Engineer: A tryptophan sits on a strand in this site, right beside an asparagine. The target is a carbohydrate binding module family 25 domain-containing protein from Bacillota: MLRNSNNEYEQNGLSIQPATPHPNSTVKIAYHGLLAQSGAHGLYAHVGFGRDWNHAQDFKMTKKSNIYEADVPVLRADTLNIAFKDCADNWDNNSGRNYSFDIGH

The starting binder is a nanobody: QVQLVESGGGLVQPGGSLRLSCAASGFTLRGKLMTWVRQAPGKGPEWIAVILNGVARNRTDSTKGRFTISRDNAKNTLYLQMTSLKPEDTALYYCAKIGPGRGGFGYRGPGTQVTVSS

How do they meet?

Analyst: Every structure and outcome here is predicted rather than measured. Numbering is sequential along each chain, with no antibody scheme. The target's tryptophan is Trp91, and its neighbour Asn90 hydrogen bonds to the backbone of binder Gly31 and Leu33 in CDR1. CDR2 covers the target's helical Leu34, Gln37 and Ser38, CDR3 reaches its loop residue Asn93, and framework Trp47 rests on target Ser95.

Engineer: Tell me what L52R/G99P does to predicted affinity.

Analyst: Lowers it. Binder Leu52 lies against target Ser38 and bonds to it through the backbone, while binder Gly99 grazes target Trp91 and Asn93. The candidate has no reliable pose, so the cause stays open.

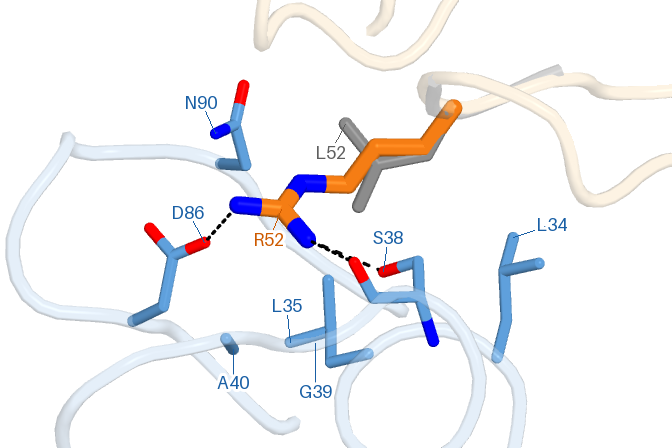
L52R near target Leu34, Ser38 and Asn90, with the old side chain gray, the new one orange and target residues blue. The close-ups each come from a single predicted structure, whose polar contacts are dashed; the text counts only contacts that most of the models share.

Engineer: Is L33W/G101D predicted to bind more strongly?

Analyst: No, far more weakly. Binder Leu33 nestles against target Leu34 and Asn90, and binder Gly101 makes a backbone bond to target Asn93. Tryptophan may be too bulky, but the new contacts can't be placed with confidence.

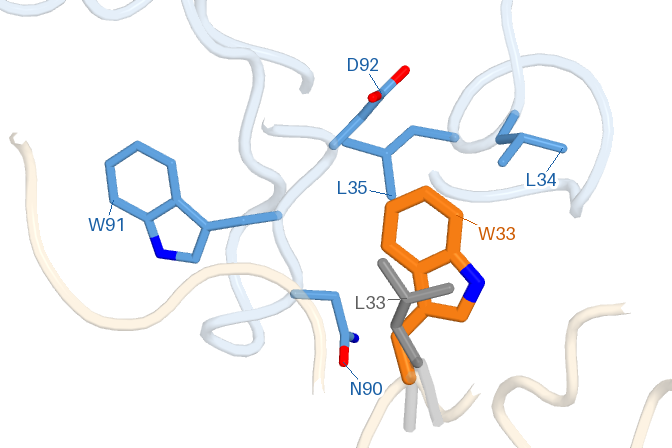
L33W near target Leu34, Asn90 and Trp91.

Engineer: Does L52H/G101M enhance modelled binding?

Analyst: No, it reduces it. The replaced residues contact target Ser38 and Asn93, and no dependable pose shows what their replacements do. The starting sequence remains the working design.

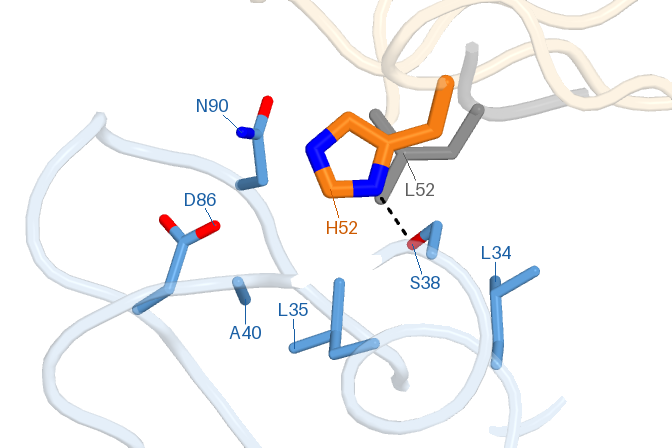
L52H near target Leu34, Ser38 and Asn90.

Engineer: How's predicted binding affected by R57L/I98P?

Analyst: Very positively, and this becomes the working design. Binder position 57 trades a hydrogen bond to target Gln37 for hydrophobic contact with target Leu34. Binder Pro98 only skims the surface, but may stiffen CDR3. Binder Trp47 and Lys97 gain bonds to the target backbone at Ser95 and Asp89 respectively, while binder Gly101 and Arg102 lose contacts. Neither substitution can be credited alone.

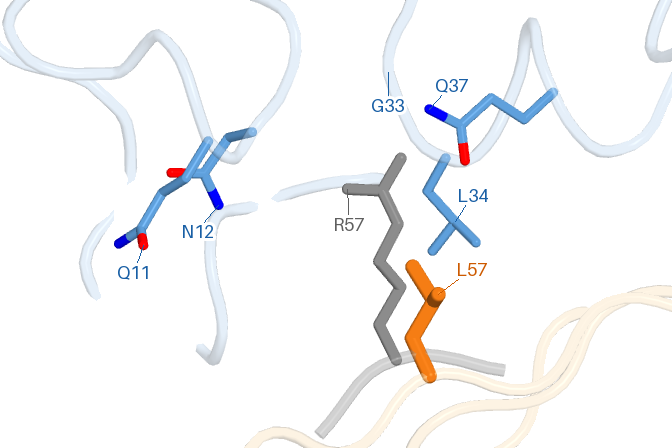
R57L near target Leu34 and Gln37.

Engineer: Is V55R/G104H predicted to strengthen or weaken binding?

Analyst: To weaken it. Binder position 55 exchanges packing against target Ser38 for a bond to the backbone of target Gln37. Binder His104 loses the backbone bond glycine makes to target Asn93, perhaps because that bond needs glycine's flexibility.

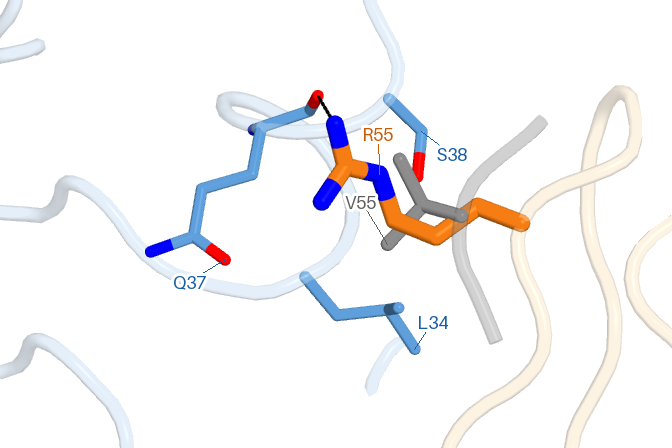
V55R near target Gln37 and Ser38.

Engineer: Tell me what P98L/G99A does to computed affinity.

Analyst: Lowers it sharply. Binder position 99 loses its backbone bond to target Asn93, and the pose moves. Binder Pro100 no longer sits against target Trp91, and binder Lys97 releases target Asp89. The proline and glycine may together set the loop's shape.

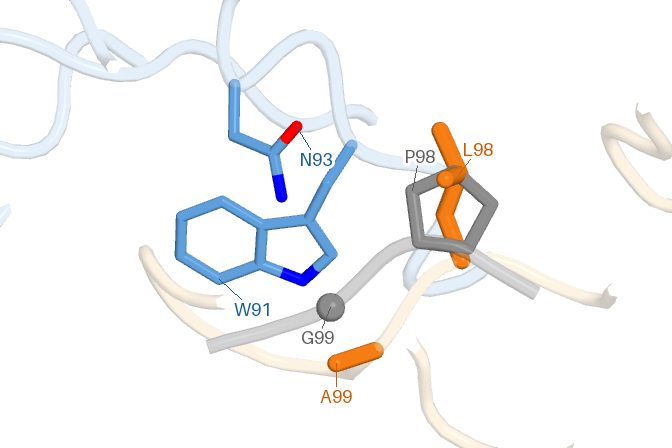
P98L/G99A near target Trp91 and Asn93.

Engineer: Is V55G/R102P predicted to bind more strongly?

Analyst: No, it appears comparable, and isn't kept. Binder Val55's contact with target Ser38 disappears, and binder position 102 has no lasting contact before or after. Neither side chain seems essential here.

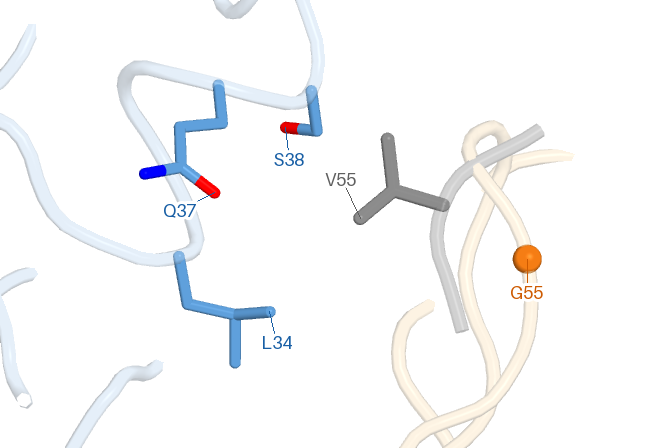
V55G near target Gln37 and Ser38.

Engineer: Does G99A/G104A enhance predicted binding?

Analyst: No, it reduces it. Both binder glycines bond to target Asn93 through their backbones, and neither alanine does. Binder Trp47 and Asn53 lose hydrogen bonds too. Even methyl groups may crowd the loop or restrict its backbone angles.

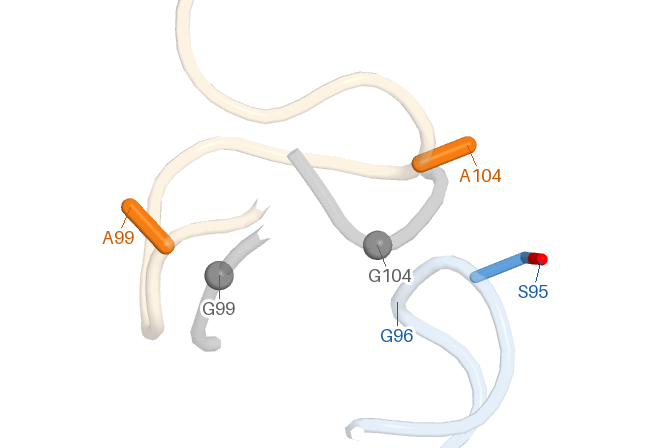
G99A/G104A near target Ser95 and Gly96, with the old binder laid onto the new pose.

Engineer: How's modelled binding affected by L33S/V50Y?

Analyst: It isn't, really, so the working design stays. Binder Ser33 gives up target Leu34 but adds hydrogen bonds to target Asn90 and the Trp91 backbone. Binder Tyr50 keeps valine's contact with target Leu34 and also bonds to that backbone. The polar gains may just offset the lost packing.

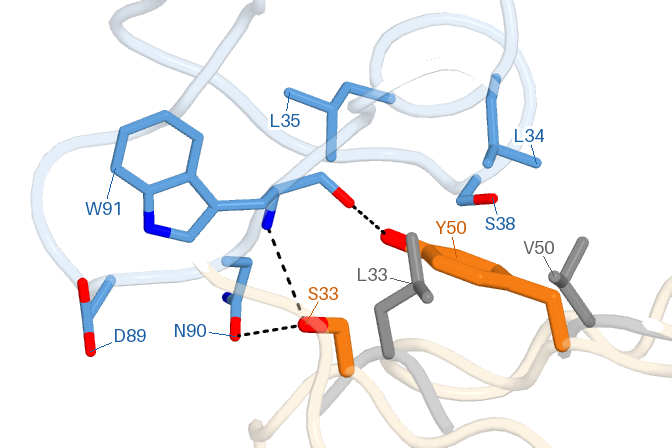
L33S/V50Y near target Leu34, Asn90 and Trp91.

Engineer: Is R59T/P100F predicted to strengthen or weaken binding?

Analyst: To weaken it. Binder Phe100 extends proline's contact with target Trp91 to target His46 and Trp53, while binder Thr59 sheds most of arginine's glancing contacts. The wider packing doesn't explain a decline, though losing proline's rigidity might.

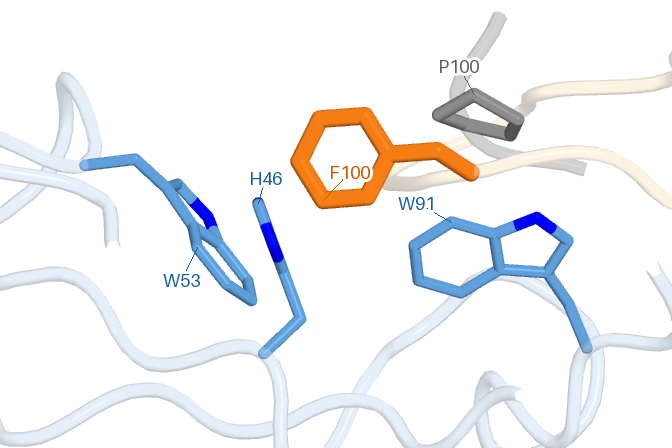
P100F near target His46, Trp53 and Trp91.

Engineer: Tell me what V55L/K97R does to expected affinity.

Analyst: Raises it, and both substitutions carry forward. Binder Leu55 reaches target Gln37 as well as Ser38. Where lysine bonds only to the target's Asp89 backbone, binder Arg97 adds the target's Ala88 backbone and Asn90. Arginine's several hydrogen bond donors plausibly suit this cluster of oxygens, though the leucine may contribute too.

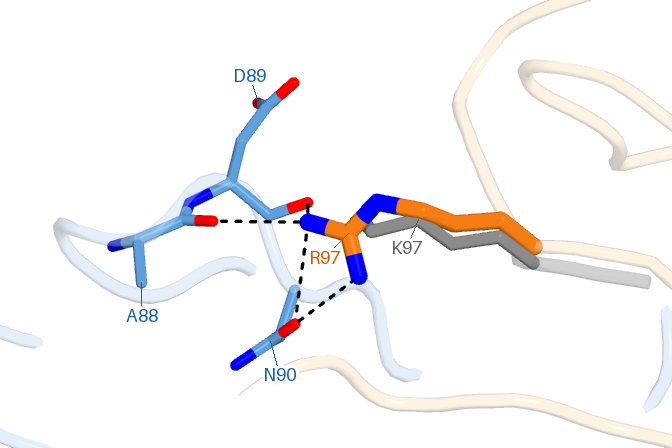
K97R near target Ala88, Asp89 and Asn90.

Engineer: Is K32Q/F105L predicted to bind more strongly?

Analyst: No, much more weakly. Before and after, binder position 32 only brushes target Ala88 and Asn90, and binder position 105 has no persistent contact. Yet binder Arg97 loses its hydrogen bonds to the target, which suggests that one or both original residues help position it.

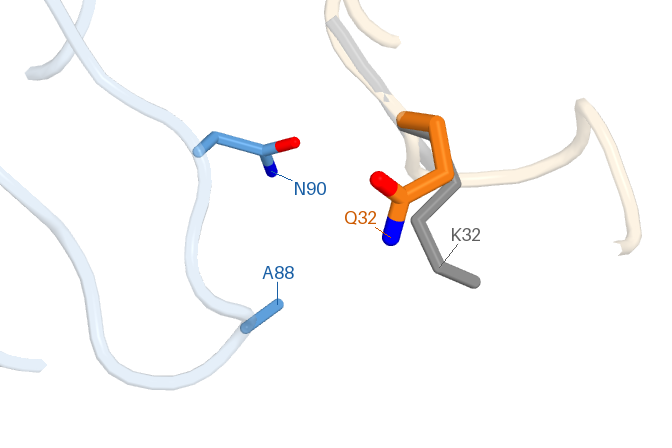
K32Q near target Ala88 and Asn90.

Engineer: Does V50M/P100L enhance computed binding?

Analyst: No, it's essentially unaltered, and the candidate is set aside. Binder Met50 touches target Leu34 more lightly than valine does, while binder Leu100 covers target Trp91 as proline does. Proline's rigidity therefore seems dispensable there, at least in this pairing.

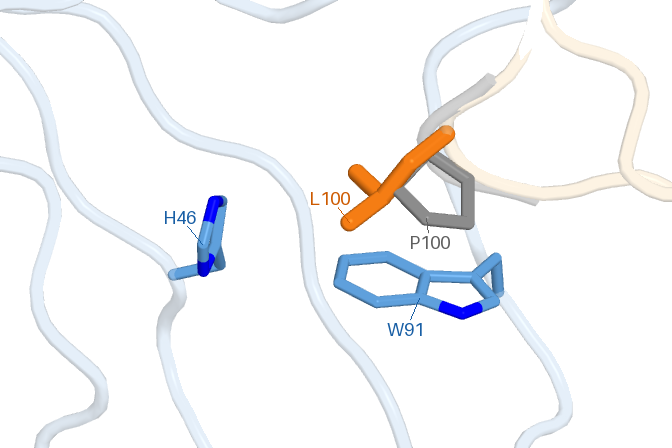
P100L near target His46 and Trp91.

Engineer: How's predicted binding affected by G54S/G106D?

Analyst: Positively, so both join the working design. Neither binder position holds a steady contact with the target before or after. Binder Leu52 gains packing against target Asn90, so the effect may be indirect, but the contacts don't establish a cause.

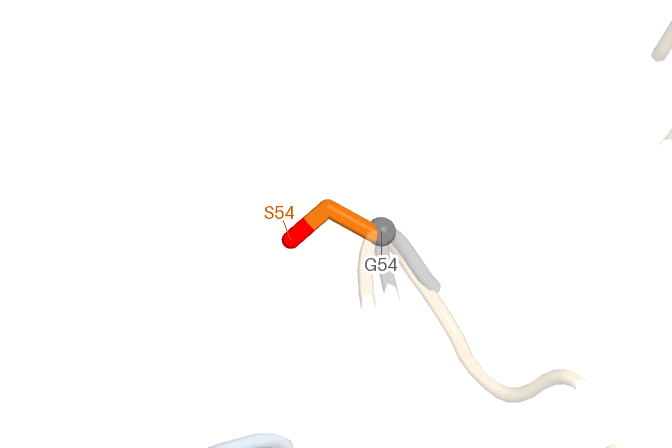
G54S, with no target residue close enough to be drawn.

Engineer: Is G31A/N53F predicted to strengthen or weaken binding?

Analyst: To weaken it. Binder Ala31 keeps the backbone bond to target Asn90. Binder Phe53 lies against target Ser38 and Ala40, but its ring cannot replace asparagine's hydrogen bond to that serine's backbone. Binder Arg97's bonds also vanish, and these polar losses may outweigh the packing.

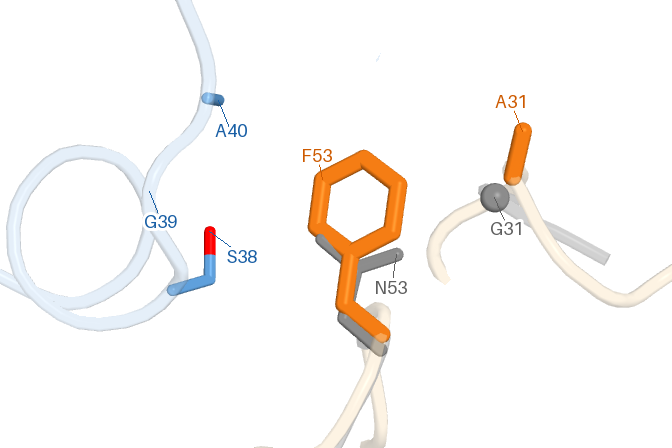
G31A/N53F near target Ser38, Gly39 and Ala40.

Engineer: Tell me what L33W/P98Y does to modelled affinity.

Analyst: Lowers it greatly. Binder Leu33 fits against target Leu34 and Asn90, and binder Pro98 grazes target Trp91 and Asn93. Two large rings may overfill the interface, but there is no trustworthy pose to confirm that.

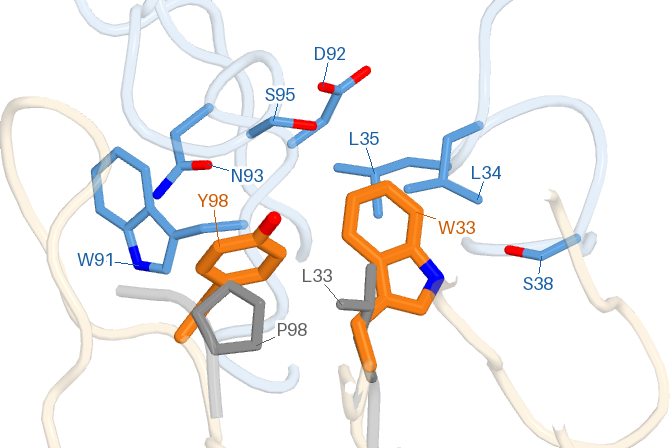
L33W/P98Y laid onto the earlier design's pose, near target Leu34, Trp91 and Asn93.

Engineer: Is G31Y/L52W predicted to bind more strongly?

Analyst: No, far more weakly. Binder Tyr31 loses glycine's backbone bond to target Asn90, and binder Trp52 keeps that asparagine but leaves target Ser38. Binder Lys32 takes over from Arg97 on the target backbone at Ala88 and Asp89. The added bulk probably disturbs the fit.

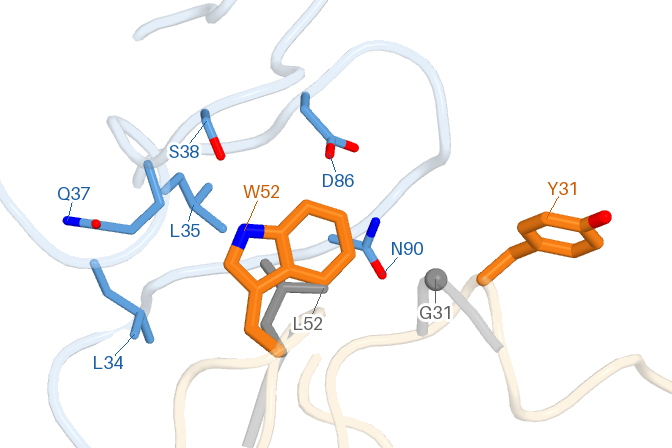
G31Y/L52W near target Leu34, Ser38 and Asn90.

Engineer: Does P98A/P100D enhance predicted binding?

Analyst: No, it reduces it severely. Binder Ala98 retains proline's faint contacts and binder Asp100 still meets target Trp91, so the contacts explain little. A looser loop, or a charge shielded from water by that ring, could be responsible.

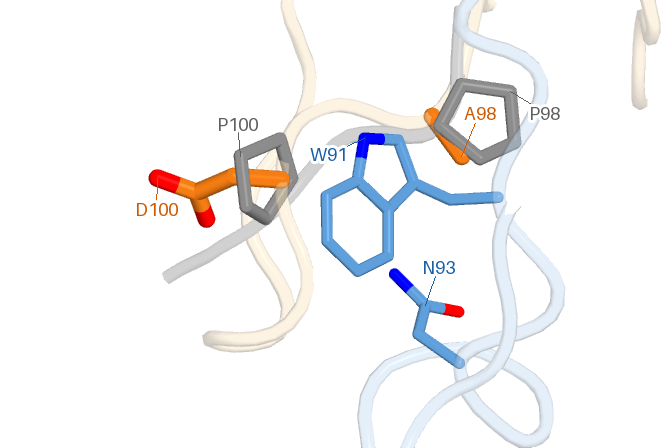
P98A/P100D near target Trp91 and Asn93.

Engineer: Which design comes out best overall?

Analyst: The one carrying G54S/V55L/R57L/K97R/I98P/G106D, which has a confidently modelled interface and is predicted to bind far better than the start: QVQLVESGGGLVQPGGSLRLSCAASGFTLRGKLMTWVRQAPGKGPEWIAVILNSLALNRTDSTKGRFTISRDNAKNTLYLQMTSLKPEDTALYYCARPGPGRGGFDYRGPGTQVTVSS

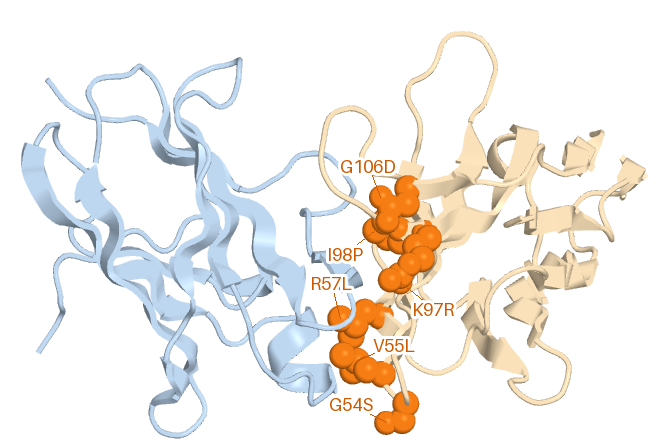
The whole final complex, target pale blue and binder pale orange, with side chains that differ from the start as orange spheres.

Engineer: So what does this target want from a binder?

Analyst: Against the target's Leu34, Gln37 and Ser38, the predictions favor moderate aliphatic side chains: binder Leu33, Val50, Leu52, Leu55 and Leu57, with binder Asn53 supplying a hydrogen bond. Serine and tyrosine together are tolerated at binder positions 33 and 50.

Along target Ala88 to Asn90, they favor binder Arg97 and the backbone bonds from CDR1. In CDR3 they favor Pro98, glycines at 99 and 104 to reach target Asn93, and proline or leucine at 100 against target Trp91. Binder Trp47 covers target Ser95 and Gly96.

They disfavor candidates with large aromatics at binder positions 31, 33, 52 or 53, phenylalanine or aspartate at 100, or replacements for those two glycines. Changing binder Lys32 and Phe105 together also looks costly, despite their scant contact. Because the substitutions come in pairs, each single-position preference remains an inference.